Designing a minibinder for a Mor transcription activator domain-containing protein

The surface this binder covers has two parts: a helical face near the target's N terminus, where charged side chains surround small hydrophobic patches, and a C-terminal stretch offering an exposed strand and a nonpolar tail. The target is a Mor transcription activator domain-containing protein from Rhodocyclales, and the binder has 77 residues.

Target sequence: MTPELLAELSRYPMFPRTAVDLVRVAGIEGAAALITAWPGQEWPAPTRPGGSNAQGARRWEQLVEIVGADIAKRIVKWCGGGMLIVPNLKMVLHQRNQEVIRSEYDALIRGGYSSPEAVFELGIKYNLNGRAIERIVRQPDTELTQPLGQGCLF

Starting binder: MKKYKPTKISFNKKKPKEEAKKHFKKALEEALEKQEDNPDQGYVPYEKGDKLIIMLFYEDKDEKDPDTALVEAELEK

This is the structural model for those sequences.
Amino acid sequence: MTPELLAELSRYPMFPRTAVDLVRVAGIEGAAALITAWPGQEWPAPTRPGGSNAQGARRWEQLVEIVGADIAKRIVKWCGGGMLIVPNLKMVLHQRNQEVIRSEYDALIRGGYSSPEAVFELGIKYNLNGRAIERIVRQPDTELTQPLGQGCLF
Amino acid sequence: MKKYKPTKISFNKKKPKEEAKKHFKKALEEALEKQEDNPDQGYVPYEKGDKLIIMLFYEDKDEKDPDTALVEAELEK
């Protein structure tokens, strides 16, 4: 998980609240590092930076190794001895991959492929059967991306 | 201080709330001026090369499903 990919995933409807919270407390780089290191894990935070006993000290050192001391301090203060929930982002990655497949399908059709030819090529590329590809390409995209410029909302 | 020009925005929702869009505009202006993370004001910037990526977020107190936006900005000369 790179910071760039994590940021890209944030524009998808399935981007989970836990990932939003993690980015807010750890920043994009810290959140990406945690998701890479501890995908889908629930990590019991020490009650304070550095911990108050041997177990807390080990947990503190684990976190510092991943995100550095400054970000680790922010996370531990935020958790207050509770659980840190680290998403794996599997559902939002799946949503993004479906969008990529749809974009590639449209490009193949514009490039002269028949629908069956495009479905076959994408099935090979993404290791999915033809019914799965057909279901994906039948769905509309769910995101709105717009250029910023004169007359734009921003 | 580096100057960035926003070039595109993406929303997590097809129809973002009007309150969210108003907040995003304000947060984006502040993010471009300060270029520091301020999660309490609803933005987290990430600088890479000549690009600035800004994650914007807005949540209603009564909702569990936050509005988010992603802005890409490019460095001006």

All structures and binding outcomes here are computed predictions, not measurements. Each design is built on the current lead, initially the starting binder, and compared with it. Substitutions are always in the binder and carry forward only when a design takes the lead.

1. Do K8F, M55R and E59K compromise binding, given that K8 touches target T145, M55 rests on target S10 and V23, and E59 forms salt bridges with target R17 and R24? Yes, the predicted loss is large. No reliable binding arrangement emerges. Arginine may fit poorly in a partly hydrophobic site, and lysine may repel the target's arginines, but the effects cannot be separated.

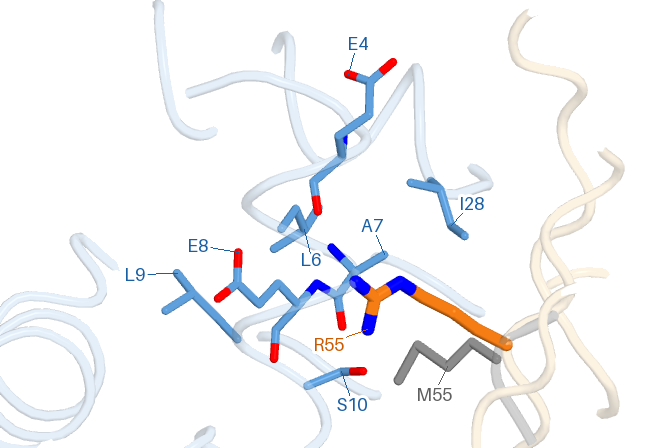
M55R laid onto the earlier design's pose near target A7, S10 and I28, with the old side chain gray, the new one orange and target residues blue. The close-ups each come from a single predicted structure, whose polar contacts are dashed; the text goes by what most predictions agree on, which may be fewer bonds.

2. What would you anticipate from V44E and P66L, where V44 lies against target V23 and I28, and P66 against target R17? Essentially no change in predicted binding. E44 keeps both neighbours, perhaps through the nonpolar stem of its side chain, while L66 meets target V20 instead of R17.

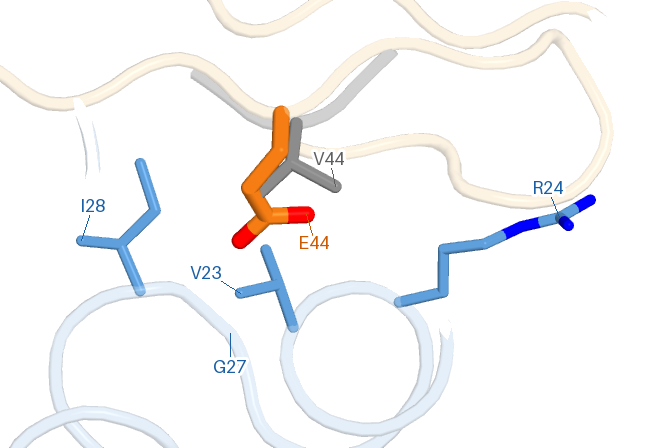
V44E beside target V23, R24, G27 and I28.

3. Binder Q35 has no consistent target contact, and T68 hydrogen-bonds to the backbone of target S10. What happens with Q35N and T68I? Predicted binding increases, and this design becomes the current lead. I68 trades the hydrogen bond for packing against target S10 and F15. Binder M55 gains target A7 and I28, though K48 loses its packing against target E4. Since N35 also lacks a steady contact, better nonpolar packing around I68 is a plausible but unisolated cause.

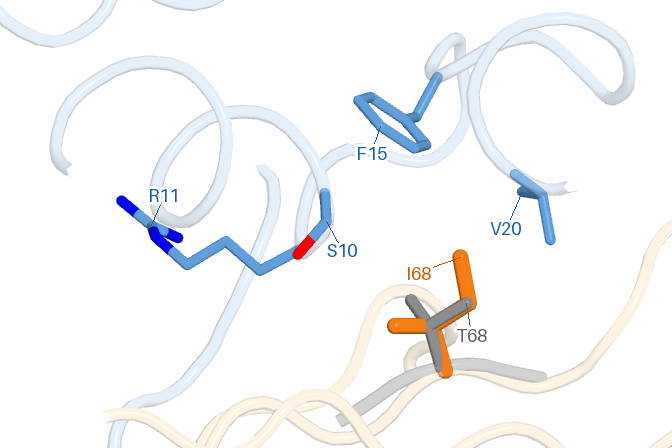
T68I with target S10, R11, F15 and V20.

4. Is P6V with F11A and N12S a gain, a loss or neutral, when the old residues touch target L148, F154 and R11, respectively? A large predicted loss. The binder can no longer be placed with confidence. Removing the aromatic ring that meets target F154 may contribute, although either accompanying substitution could also matter.

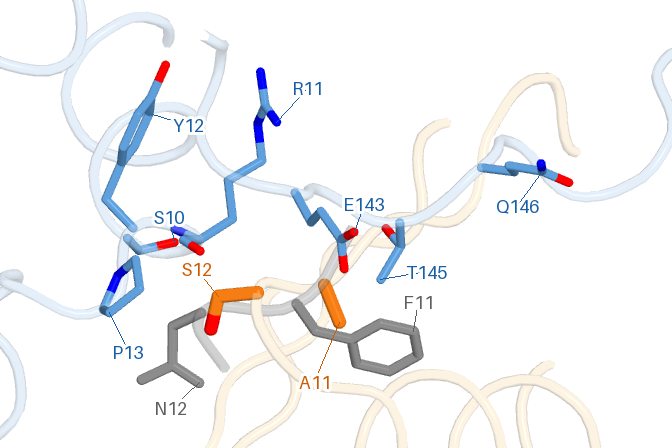
N12S and F11A near target R11, Y12, T145 and Q146.

5. How do K21R and F24I change binding, with both old helix residues leaning on target F154? They leave predicted binding about as it is. R21 only grazes target Q146 and F154, while I24 maintains the contact with F154. This suggests that an aliphatic side chain can stand in for the ring at binder position 24.

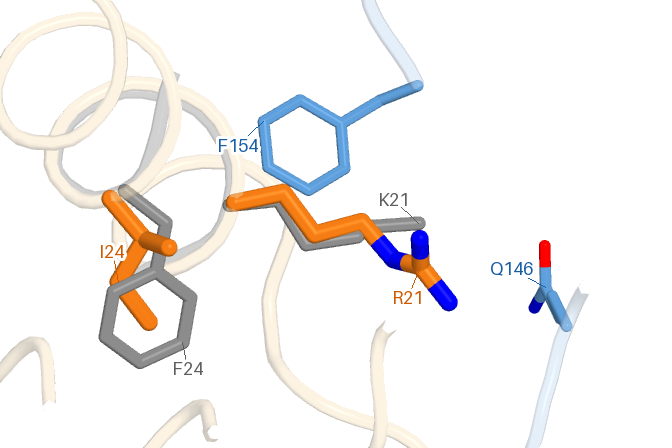
K21R and F24I beside target Q146 and F154.

6. Do Q41A and P66Y compromise binding, where Q41 makes no lasting contact and P66 sits against target R17 and V20? No, they bring a predicted improvement and give the new current lead. Y66 keeps both contacts, lies along target R24, and hydrogen-bonds to target D21 and R24. Binder K48 regains its packing on target E4, while P39 leaves target R24. A41 has no steady partner, so the likely explanation is tyrosine's pairing of a broad ring with a hydroxyl that reaches charged groups.

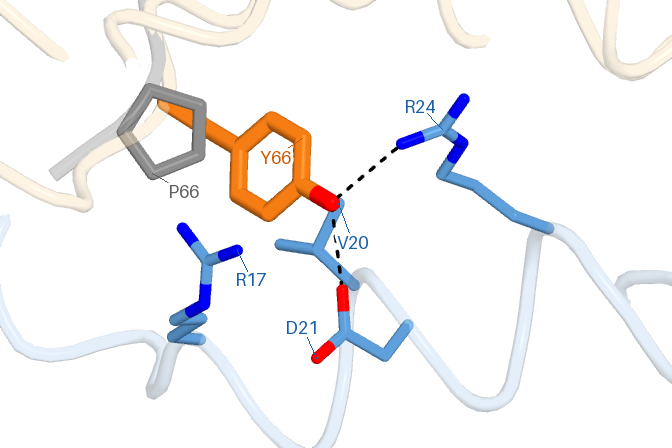
P66Y with target R17, V20, D21 and R24.

7. Binder Y66 now engages target R17, V20, D21 and R24, and L70 touches target A7. What would you expect from Y66L and L70I? A steep decline in predicted binding. L66 retains only target V20, I70 still meets target A7, and binder K48 loses its packing on target E4. Losing tyrosine's reach and hydrogen bonds probably matters, though the altered branching at position 70 may add to the cost.

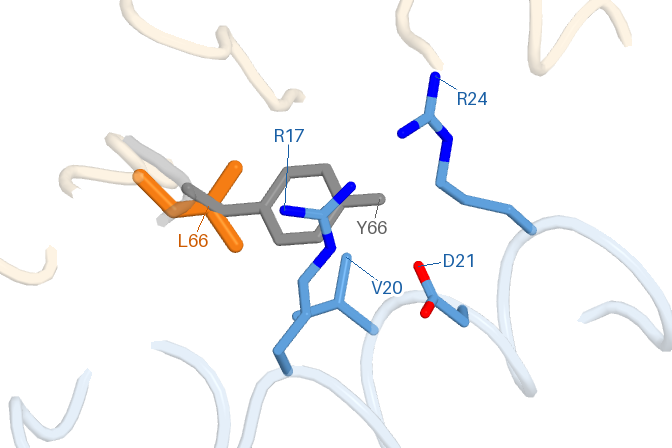
Y66L with target R17, V20, D21 and R24.

8. Suppose I53L, D65N and Y66P go in together, where I53 skims target A7, D65 skims target R17, and Y66 spans target R17, V20, D21 and R24. What happens to binding? It is predicted to decrease. L53 reaches target E4, N65 brushes target P13 and F15, and P66 holds only target V20. Again the missing tyrosine is the likeliest cause, with the new contacts apparently unable to compensate.

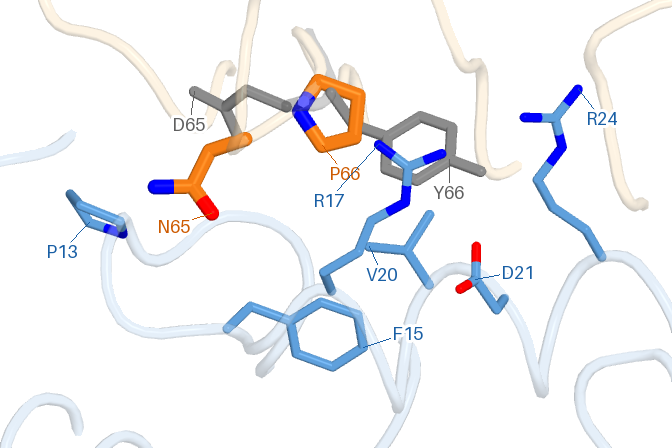
Y66P and D65N near target P13, F15, R17, V20, D21 and R24.

9. Would you call P6F with K25V a gain, a loss or neutral, given that P6 rests on target L148 and K25 on target F154? A predicted loss. Both replacements keep the same partners, and elsewhere binder K48 stops packing against target E4. These contacts do not clearly explain the decline.

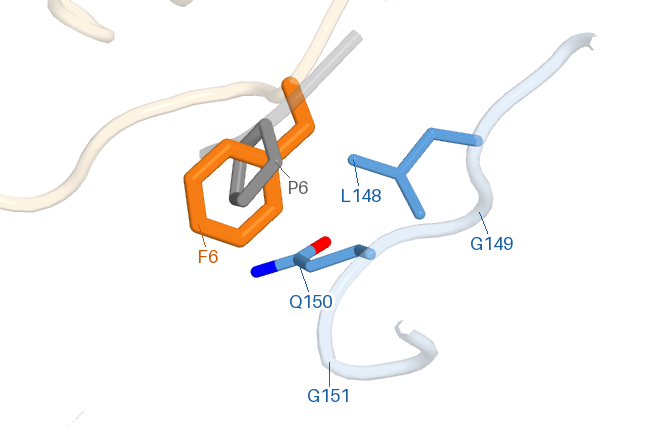
P6F beside target L148, G149, Q150 and G151.

10. Binder I9 pairs its backbone with target Q146 and nestles among target Q146, L148, L153 and F154. Binder K48 forms a salt bridge with target E4, and K64 makes a backbone hydrogen bond to target R17. How do I9L, K48H and K64Y change binding? They are predicted to erode it. L9 keeps the backbone pairing but packs only against target L148 and F154. H48 replaces the salt bridge with a hydrogen bond, Y64 scarcely reaches target R17, and binder F11 loses its backbone bond to target L144. Several small losses may be adding up.

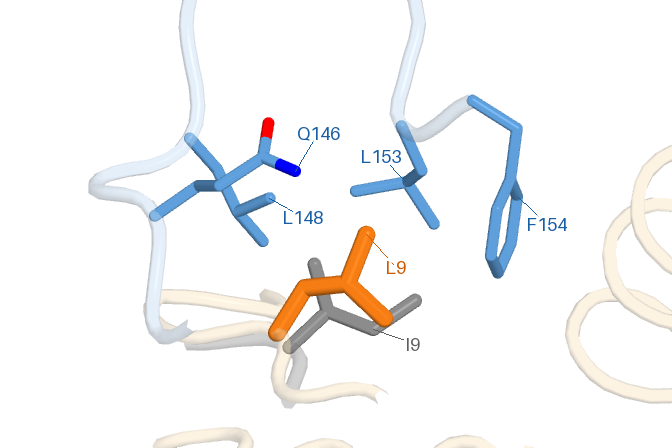
I9L among target Q146, L148, L153 and F154.

11. Binder S10 touches target R11 and hydrogen-bonds to target T145. Binder Y46 covers target P3, E4, I28 and E29, and both it and K48 make polar bonds to that E4. Do S10L, Y46K and K48Y compromise binding? Yes, severely, according to the prediction. No dependable complex is found. Disturbing a broad aromatic contact, a salt bridge and a hydrogen bond at the strand may weaken both parts of the interface at once.

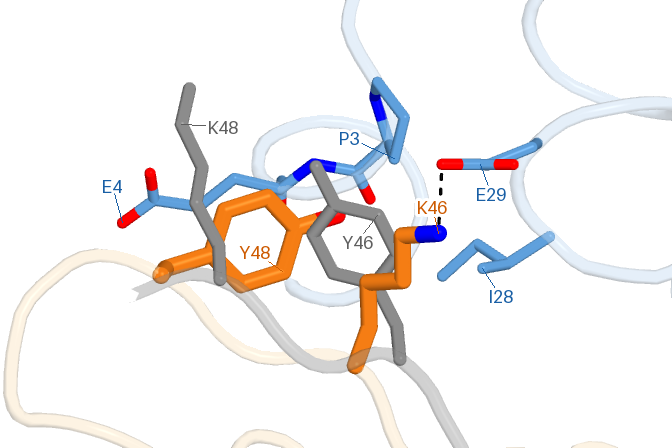
Y46K and K48Y near target P3, E4, I28 and E29.

12. If you tried N12D and K21N, where N12 lies against target R11 and K21 only brushes target F154, what would you anticipate? A large decline in predicted binding. D12 still meets target R11, N21 grazes target L153, and binder P39 returns to target R24. The contacts leave this result unexplained, especially as an aspartate beside an arginine might look favorable.

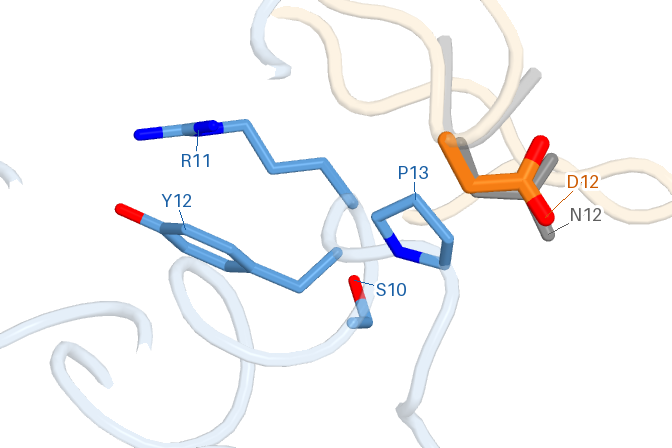
N12D with target S10, R11, Y12 and P13.

13. Binder K8 touches target T145, F11 rests on target F154 and pairs its backbone with target L144, and Y66 hydrogen-bonds to target D21 and R24. What happens with K8T, F11L and Y66H? Predicted binding falls sharply. The binder's placement becomes uncertain. Leucine and histidine may be too small to reproduce the contacts of the larger rings, but no single substitution can be blamed.

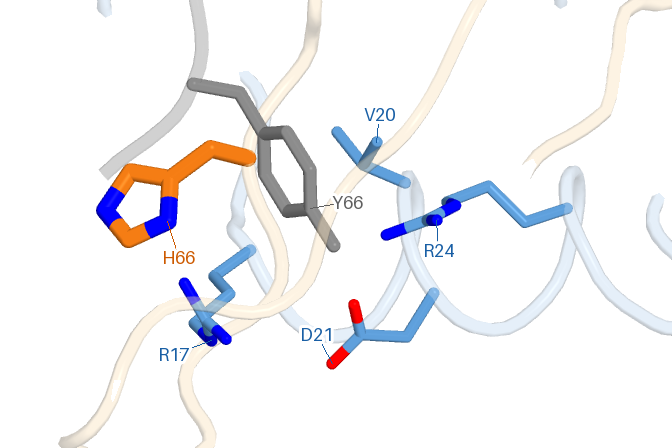
Y66H laid onto the earlier design's pose, with target R17, V20, D21 and R24.

14. Is L28W with M55N a gain, a loss or neutral, when L28 meets target L153 and M55 lies across target S10, V23 and I28? A heavy predicted loss. Modelling yields no trustworthy arrangement. Like the arginine tried earlier, asparagine puts a polar group on a largely nonpolar patch, which may be costly. Tryptophan could also crowd the target's tail or the binder's own core.

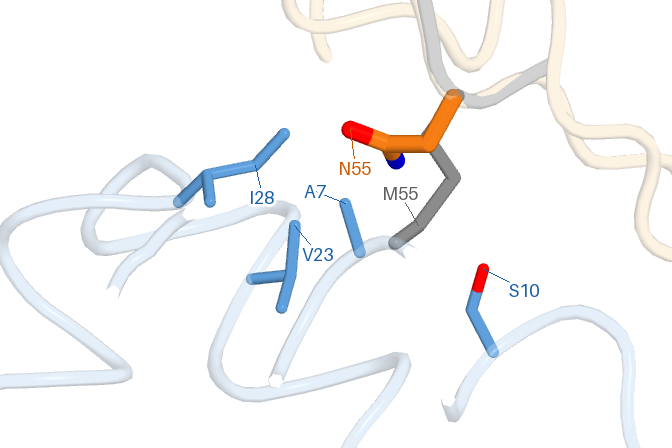
M55N laid onto the earlier design's pose, with target A7, S10, V23 and I28.

15. How do P6W and K64S affect binding, given that P6 touches target L148 and K64 has a backbone hydrogen bond to target R17? They leave predicted binding roughly unchanged. W6 spreads over target G149, Q150 and F154, while S64 hardly meets target R17. The strand pairing shifts: target L148 now bonds to the backbone of binder I9 instead of T7, and binder K8 moves from target T145 to P147. The new contacts may offset those given up.

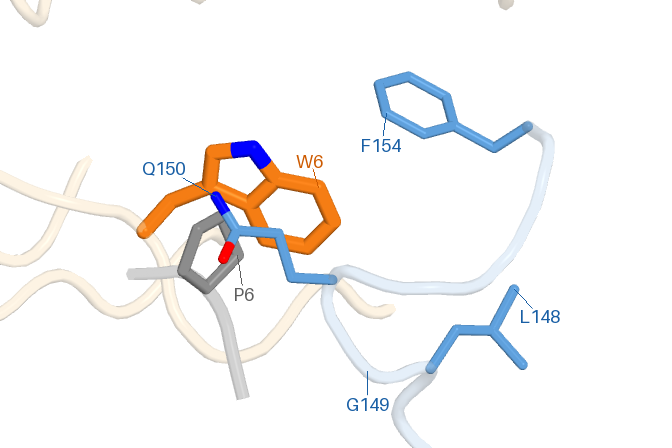
P6W beside target L148, G149, Q150 and F154.

16. Do D40E, P45V and D65N compromise binding, when D40 and P45 have no steady target contact and D65 only skims target R17? No, predicted binding improves, and this design becomes the current lead. E40 remains without a steady partner, V45 grazes target I28, and N65 still skims target R17. Binder P39 regains target R24, while D37 loses its salt bridge to target R74 and V44 leaves target G27. These contacts offer no clear reason for the gain.

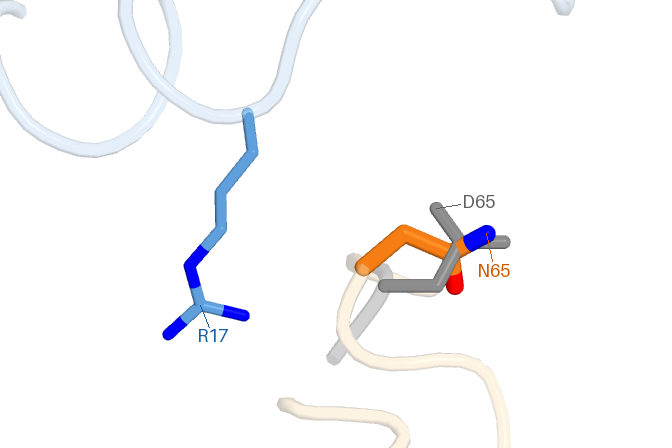
D65N beside target R17.

Design 16 is the best overall, with a confidently modelled interface and far better predicted binding than the starting binder. It carries Q35N and T68I from design 3, Q41A and P66Y from design 6, and its own D40E, P45V and D65N.

Final binder: MKKYKPTKISFNKKKPKEEAKKHFKKALEEALEKNEDNPEAGYVVYEKGDKLIIMLFYEDKDEKNYDIALVEAELEK

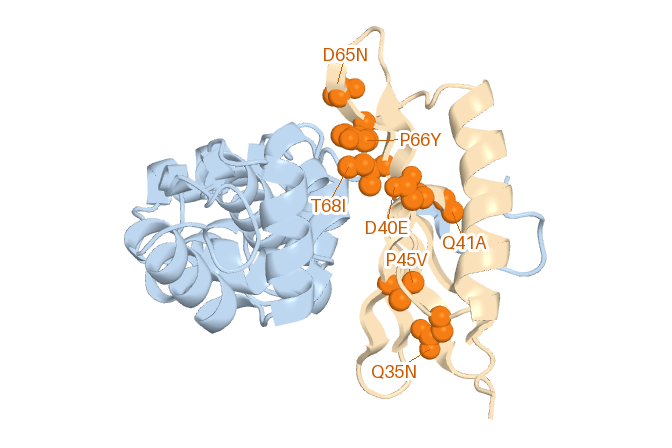
The whole final complex, with the target pale blue, the binder pale orange and side chains that differ from the start as orange spheres.

On the target's helical face, the predictions favor tyrosine at binder position 66, where it packs against target R17, V20 and R24 and hydrogen-bonds to D21 and R24. Nearby they favor nonpolar side chains: binder I68 against target S10, and M55 across target A7, S10, V23 and I28. Around these, the best design keeps aromatic Y46 over target P3, E4, I28 and E29, along with complementary charges, binder K48 for target E4 and binder E59 for target R17.

Along the C-terminal stretch, they favor a binder strand whose T7, I9 and F11 backbones pair with target L148, Q146 and L144. Hydrophobic side chains at binder positions 9, 11, 24 and 28 cover target L153 and F154. Binder positions 24 and 44 appear to allow some variety.

The predictions argue against replacing binder Y66, making position 55 polar, shrinking F11, or giving up the salt bridges at positions 48 and 59. They also disfavor N12D with K21N, despite little visible change in contacts. Because every design combines substitutions, each preference at a single position remains an inference.